Researcher: The target is a diacylglyceryl transferase from Alphaproteobacteria. Where does the 65-residue minibinder sit on it?

Target sequence: MALPVQNEFEEIDNPLDVVEHMAVQNKWVFDRNSENEINLAFQGQWGDYHLTVSWRDQIETLHLTCALELRVPANRRQEMQALLNLINEQLWIGHFEMWDQEGQIAYRYGLLLAAVEGASLEQCQSMIEIAVDACDRFYPACQYVIWAGKTAKDAAEAALFETAGTA

Starting binder: DEVVYAVMEGDKIQAIAIPKKDLEKNPDVELIYKDGSVYVYDKDTGEEKLAEEDKEKGLVYIFAR

This is the structural model for those sequences.
Amino acid sequence: MALPVQNEFEEIDNPLDVVEHMAVQNKWVFDRNSENEINLAFQGQWGDYHLTVSWRDQIETLHLTCALELRVPANRRQEMQALLNLINEQLWIGHFEMWDQEGQIAYRYGLLLAAVEGASLEQCQSMIEIAVDACDRFYPACQYVIWAGKTAKDAAEAALFETAGTA
Amino acid sequence: DEVVYAVMEGDKIQAIAIPKKDLEKNPDVELIYKDGSVYVYDKDTGEEKLAEEDKEKGLVYIFAR
């Protein structure tokens, strides 16, 4: 087989085309607001999650953020920082972060596609599912710090460790 | 006592249970009673979440979807 090689023109497969195709097939609520950005909305266990998936061609990376509909009051932000560290110790993929000025909490993850043939449907699906699952799993701990005034340790014990068959 | 939490491995989390006293002490939230229901209003986000009150236990529940 001797098809013309188009590598010099950089056959740029935008992996967001895969994400968009997946969103159409699954009937997800989404808005592709540019060539390199798609916004998705999911109904999570605790509220709506808003994902932004971006393609950065220069570094061949899909970047995902998932914002929680939570705001951390200034007087709880130090405790939230402690909680997010405990949460991030549990994560193999992605991490949660907080913007101190706004008190917003978001999950962030980058999928590097360098030296591969773009993103598969399964990779894109897994990336999104992992983000939503992480938000579902850890949202209650965040809420306990914000609404119930719990320490990071108590919130983590209530939300993170009781499901693991603790001793 | 303070929180009812489902096992995460195959059991869904059924509710976030928060002592009513903790919500009442928190200046950033408000309990709103309207139309026969109770809501937790978050003053920072402007969000109202439908809740259920257990007056015997003094808990307010936010249920998983």

Modeller: It covers a helical patch bearing the target's Pro140, Tyr144 and Trp147, plus nearby loops around Trp46 and Arg71. Every structure and outcome here is a computed prediction, not a measurement.

Researcher: With the starting binder as the reference, what does V7I in the first strand do?

Modeller: Predicted binding is essentially unchanged. Val7 has no steady contact, and the larger isoleucine only grazes the target's Ala164.

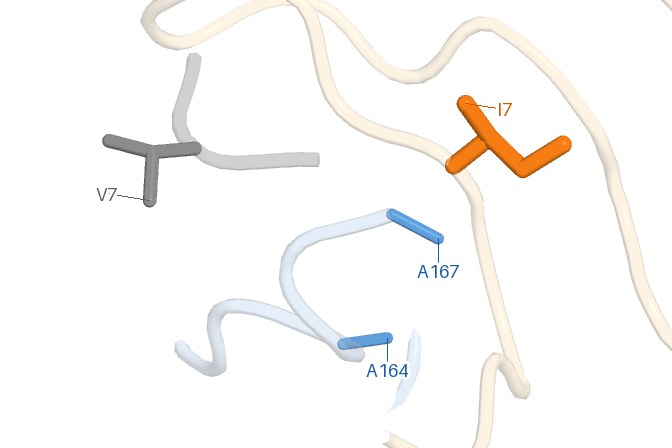
V7I near target Ala164 and Ala167, with the old binder laid onto the new pose, the old side chain gray, the new orange and target residues blue. Dashes in these pictures mark polar contacts in a single prediction; the description keeps to bonds found in a majority of the models.

Researcher: And I18M, in the second strand?

Modeller: Predicted binding is stronger, and this mutant becomes the reference. Methionine keeps isoleucine's contacts with the target's Tyr144, Trp147 and Ala148 and adds Gln143. Its longer, flexible chain probably follows the helix surface better.

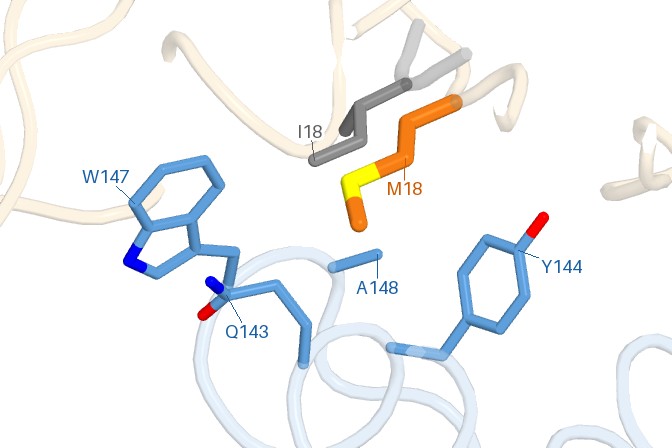
I18M with target Gln143, Tyr144, Trp147 and Ala148.

Researcher: What about M18S together with the loop swap V4Y?

Modeller: The pair is predicted to be very damaging. Val4 lay against the target's Tyr144, Lys150 and Ala158, and Met18 against the helix, but the mutant cannot be placed reliably. Tyrosine may crowd the site, or serine may offer too little nonpolar surface; their effects cannot be separated.

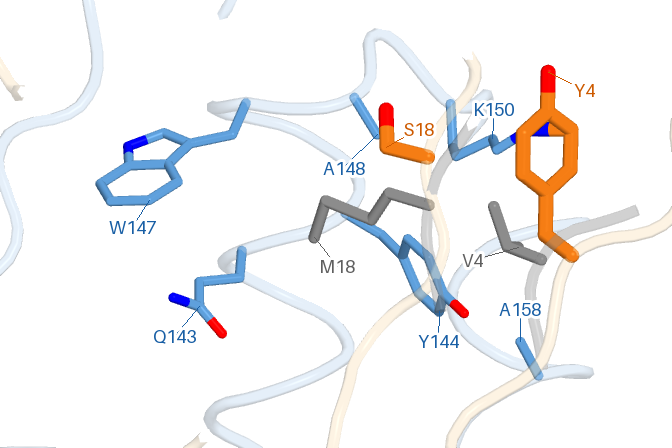
V4Y and M18S with target Gln143, Tyr144, Trp147, Ala148, Lys150 and Ala158.

Researcher: How does F63W in the seventh strand fare?

Modeller: It is predicted to be tolerated, without gain, so the reference stays. Either ring only brushes the target's Trp46. The binder's Lys49 loses its hydrogen bond to target Tyr139, at no evident cost.

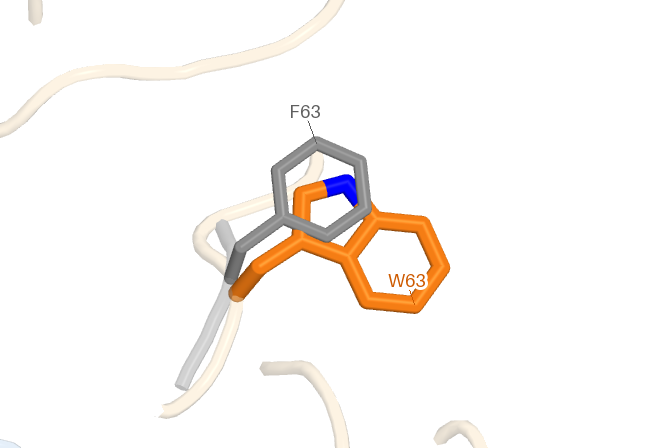
F63W, with no target residue close enough to be drawn.

Researcher: And next door, I62A?

Modeller: Predicted binding is weaker. Ile62 rests against the target's Trp147, whereas alanine scarcely reaches it or Trp46, and binder Met18 loses contact with target Gln143. The short side chain probably leaves Trp147 less well covered.

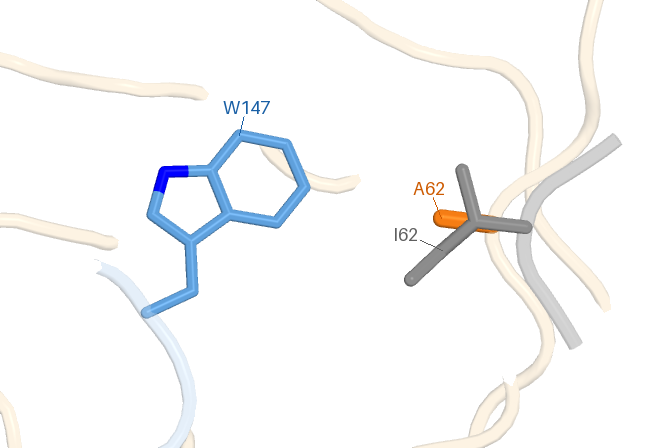
I62A with target Trp147.

Researcher: What happens with I16P, in the second strand?

Modeller: Predicted binding is much weaker. Ile16 sits against the target's Trp46, Pro140 and Tyr144, while the mutant has no dependable bound arrangement. Proline lacks a backbone amide hydrogen, so it may distort the strand as well as give up those contacts.

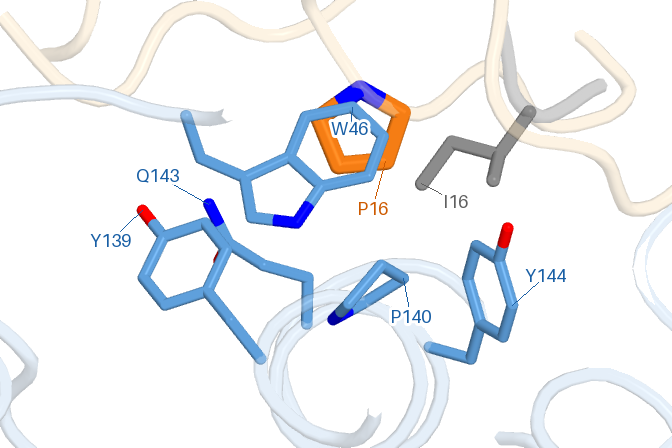
I16P with target Trp46, Tyr139, Pro140, Gln143 and Tyr144.

Researcher: What about E47L, in the fifth strand?

Modeller: This swap is predicted to be advantageous and joins I18M in the reference. Glu47 sat near the target's Glu69, also negative, whereas leucine leans on target Trp147. Relief of repulsion and added nonpolar contact could both help, even though binder Lys49 lets go of target Tyr139.

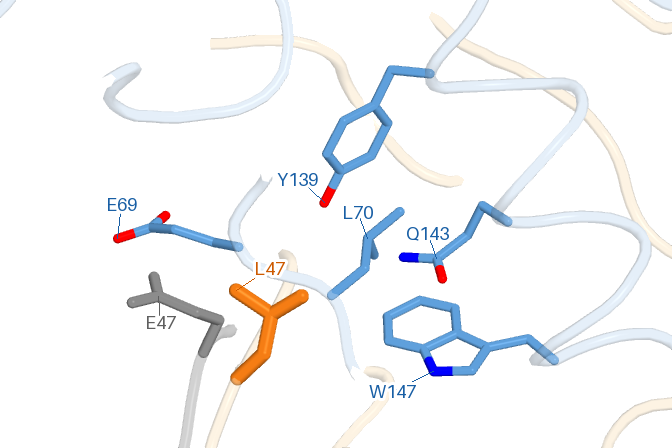
E47L with target Glu69, Leu70, Tyr139, Gln143 and Trp147.

Researcher: And D42Y, in the fourth strand?

Modeller: It is predicted to be severely damaging. Asp42 touches and hydrogen-bonds to the target's Trp147; with tyrosine, no convincing complex emerges. A bulky ring probably cannot fit where the small acceptor does.

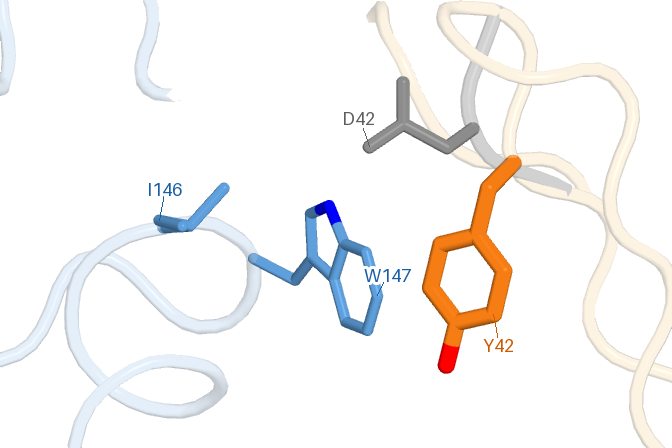
D42Y with target Ile146 and Trp147.

Researcher: What does the loop swap N26E do?

Modeller: Predicted binding becomes far weaker. Asn26 hydrogen-bonds to the target backbone at Ile146 and Trp147. Glutamate instead forms a salt bridge with target Arg76, and binder Asp44 loses contact with target Arg71. Asparagine can donate hydrogen bonds to backbone carbonyls and glutamate cannot, a loss the new bridge apparently fails to repay.

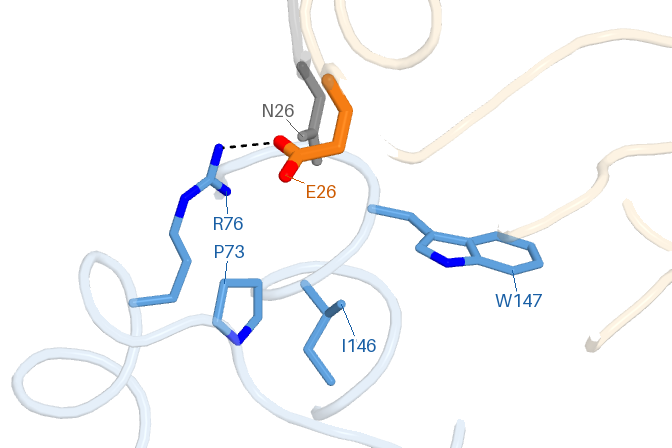
N26E with target Pro73, Arg76, Ile146 and Trp147.

Researcher: How about A6H in the first strand with R65N at the C-terminus?

Modeller: Predicted binding holds level, and neither is kept. Position 6 trades a backbone hydrogen bond with target Gly165 for a bond to Ala158's backbone and contact with Ala159. Asn65 gives up arginine's salt bridge to target Asp48, keeps the backbone pairing with Gln45 and bonds to Gly44's backbone. Gains and losses may cancel.

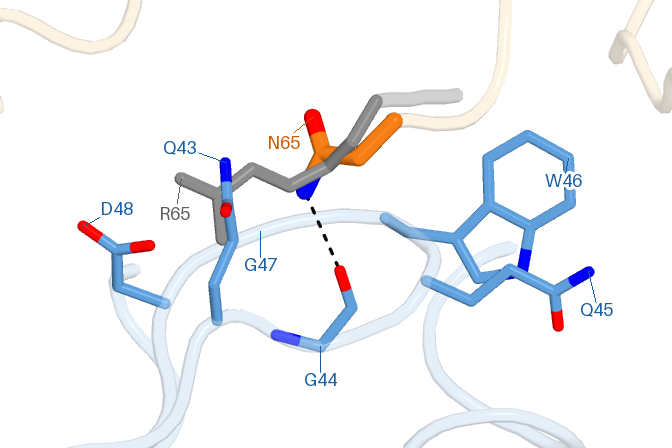
R65N with the target stretch from Gln43 to Asp48.

Researcher: And L59Q, in the seventh strand?

Modeller: The swap is predicted to be tolerated, leaving the reference as it is. Leucine only skims the target's Ala167 and glutamine makes no lasting contact, so little seems at stake.

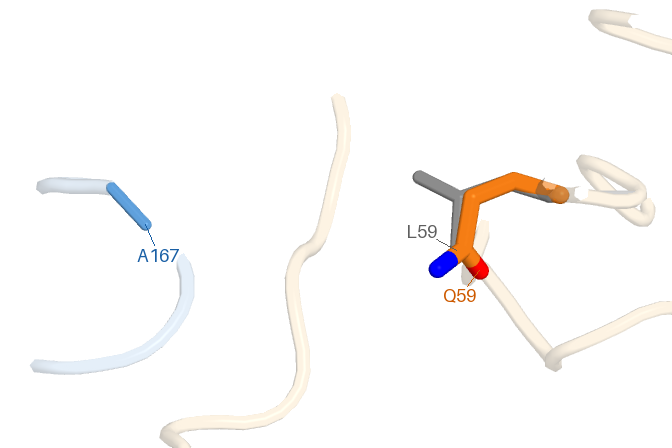
L59Q with target Ala167.

Researcher: What about V3D in the N-terminal loop with M8R in the first strand?

Modeller: Predicted binding is much stronger, and both enter the reference. Neither old residue had a steady contact. Now Asp3 forms a salt bridge with the target's Lys150, and Arg8 hydrogen-bonds to the target backbone at Ala159 and Phe161. Binder Val4 also settles against target Tyr144 and Lys150, though some contacts go, including Leu47's with target Trp147. This mutant alone cannot apportion the credit.

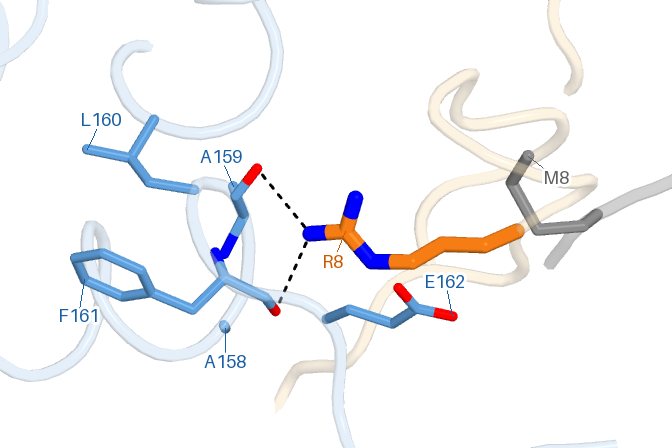
M8R with target Ala158 through Glu162, the old binder laid onto the new pose.

Researcher: Back in the second strand, how does I16V fare?

Modeller: It is predicted to be highly damaging. Valine still meets the target's Pro140 and Tyr144 but no longer Trp46 or Gln143. Distant contacts go too, including Asp3's bridge to target Lys150, which suggests that trimming a single carbon here shifts how the binder sits.

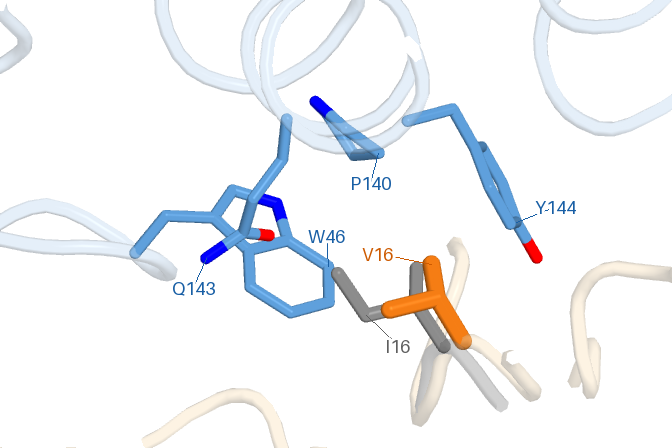
I16V with target Trp46, Pro140, Gln143 and Tyr144.

Researcher: And Y5D, in the first strand?

Modeller: This mutant's predicted binding is weaker. Tyr5's backbone hydrogen-bonds to the target's Tyr144, while aspartate only grazes Tyr144 and Ala158. Binder Asp3 loses its salt bridge, and Val4 its contact with target Tyr144. Since the original bond uses the backbone, the ring may act indirectly by positioning this segment.

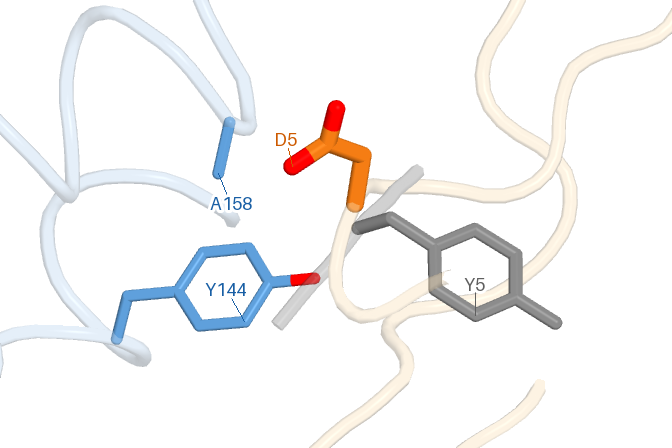
Y5D with target Tyr144 and Ala158.

Researcher: What does reverting position 8 with R8M do?

Modeller: Predicted binding stays about the same, and the reference keeps Arg8. Methionine lies against the target's Thr163 in place of arginine's bonds to the backbone, and binder Ile13 loses target Pro140 and Ala159. Because this mutant retains Asp3, V3D probably supplies most of the pair's gain.

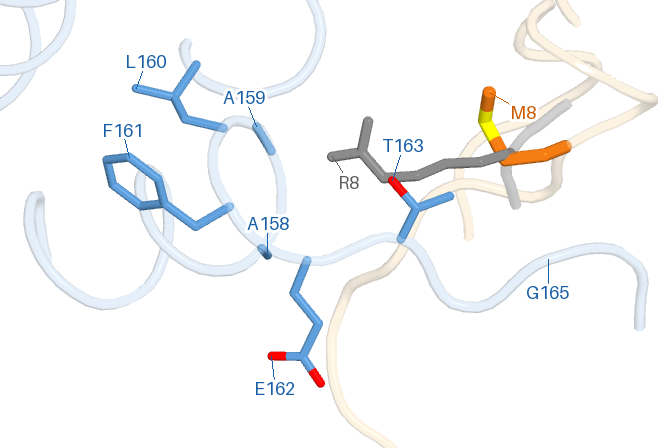
R8M with target Ala158 through Thr163, and Gly165.

Researcher: And Y5S, in the same strand?

Modeller: It is predicted to be damaging. Serine loses the backbone bond to the target's Tyr144, lightly touching it and Ala158, and Asp3's bridge disappears again. New backbone hydrogen bonds from binder Ala6 and Ala17 do not compensate. As serine is neutral, the missing ring explains both position 5 mutants better than charge does.

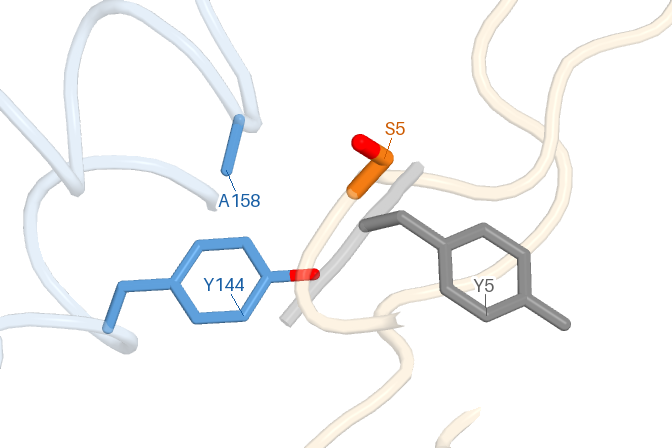
Y5S with target Tyr144 and Ala158.

Researcher: Which design comes out best overall?

Modeller: The one carrying V3D, M8R, I18M and E47L. Its predicted binding is much stronger than the starting binder's, and its interface is modelled with confidence.

Final binder: DEDVYAVREGDKIQAIAMPKKDLEKNPDVELIYKDGSVYVYDKDTGLEKLAEEDKEKGLVYIFAR

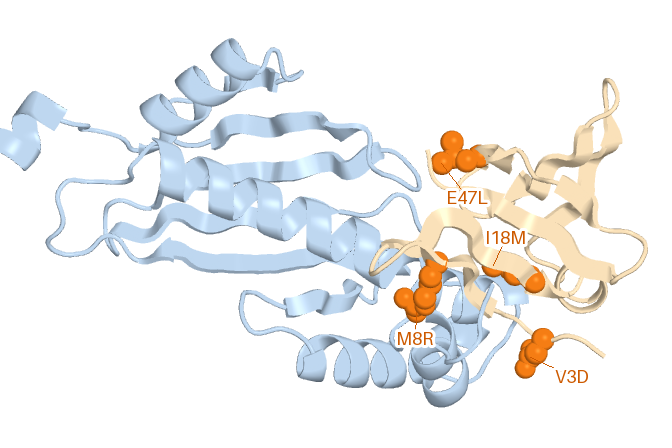
The whole final complex, with the target pale blue, the binder pale orange and the side chains changed by V3D, M8R, I18M and E47L as orange spheres.

Researcher: So what does this target want from a binder?

Modeller: The predictions favor full-sized nonpolar side chains over its aromatic patch: isoleucine at binder position 16 against target Trp46, Pro140 and Tyr144, methionine at 18 along the helix, and isoleucine at 62 against target Trp147. Around these they favor compact polar partners: Asn26 for the target backbone, Asp42 for target Trp147 and Asp3 for target Lys150, apparently supported by the binder's Tyr5. Near target Glu69, leucine is preferred to glutamate at 47.

Binder positions 7, 8, 59 and 63 accept the swaps tried, as do 6 and 65 together. The predictions argue against shrinking 5, 16 or 62, putting proline at 16 or a bulky ring at 42, and trading Asn26's hydrogen bonds for a salt bridge.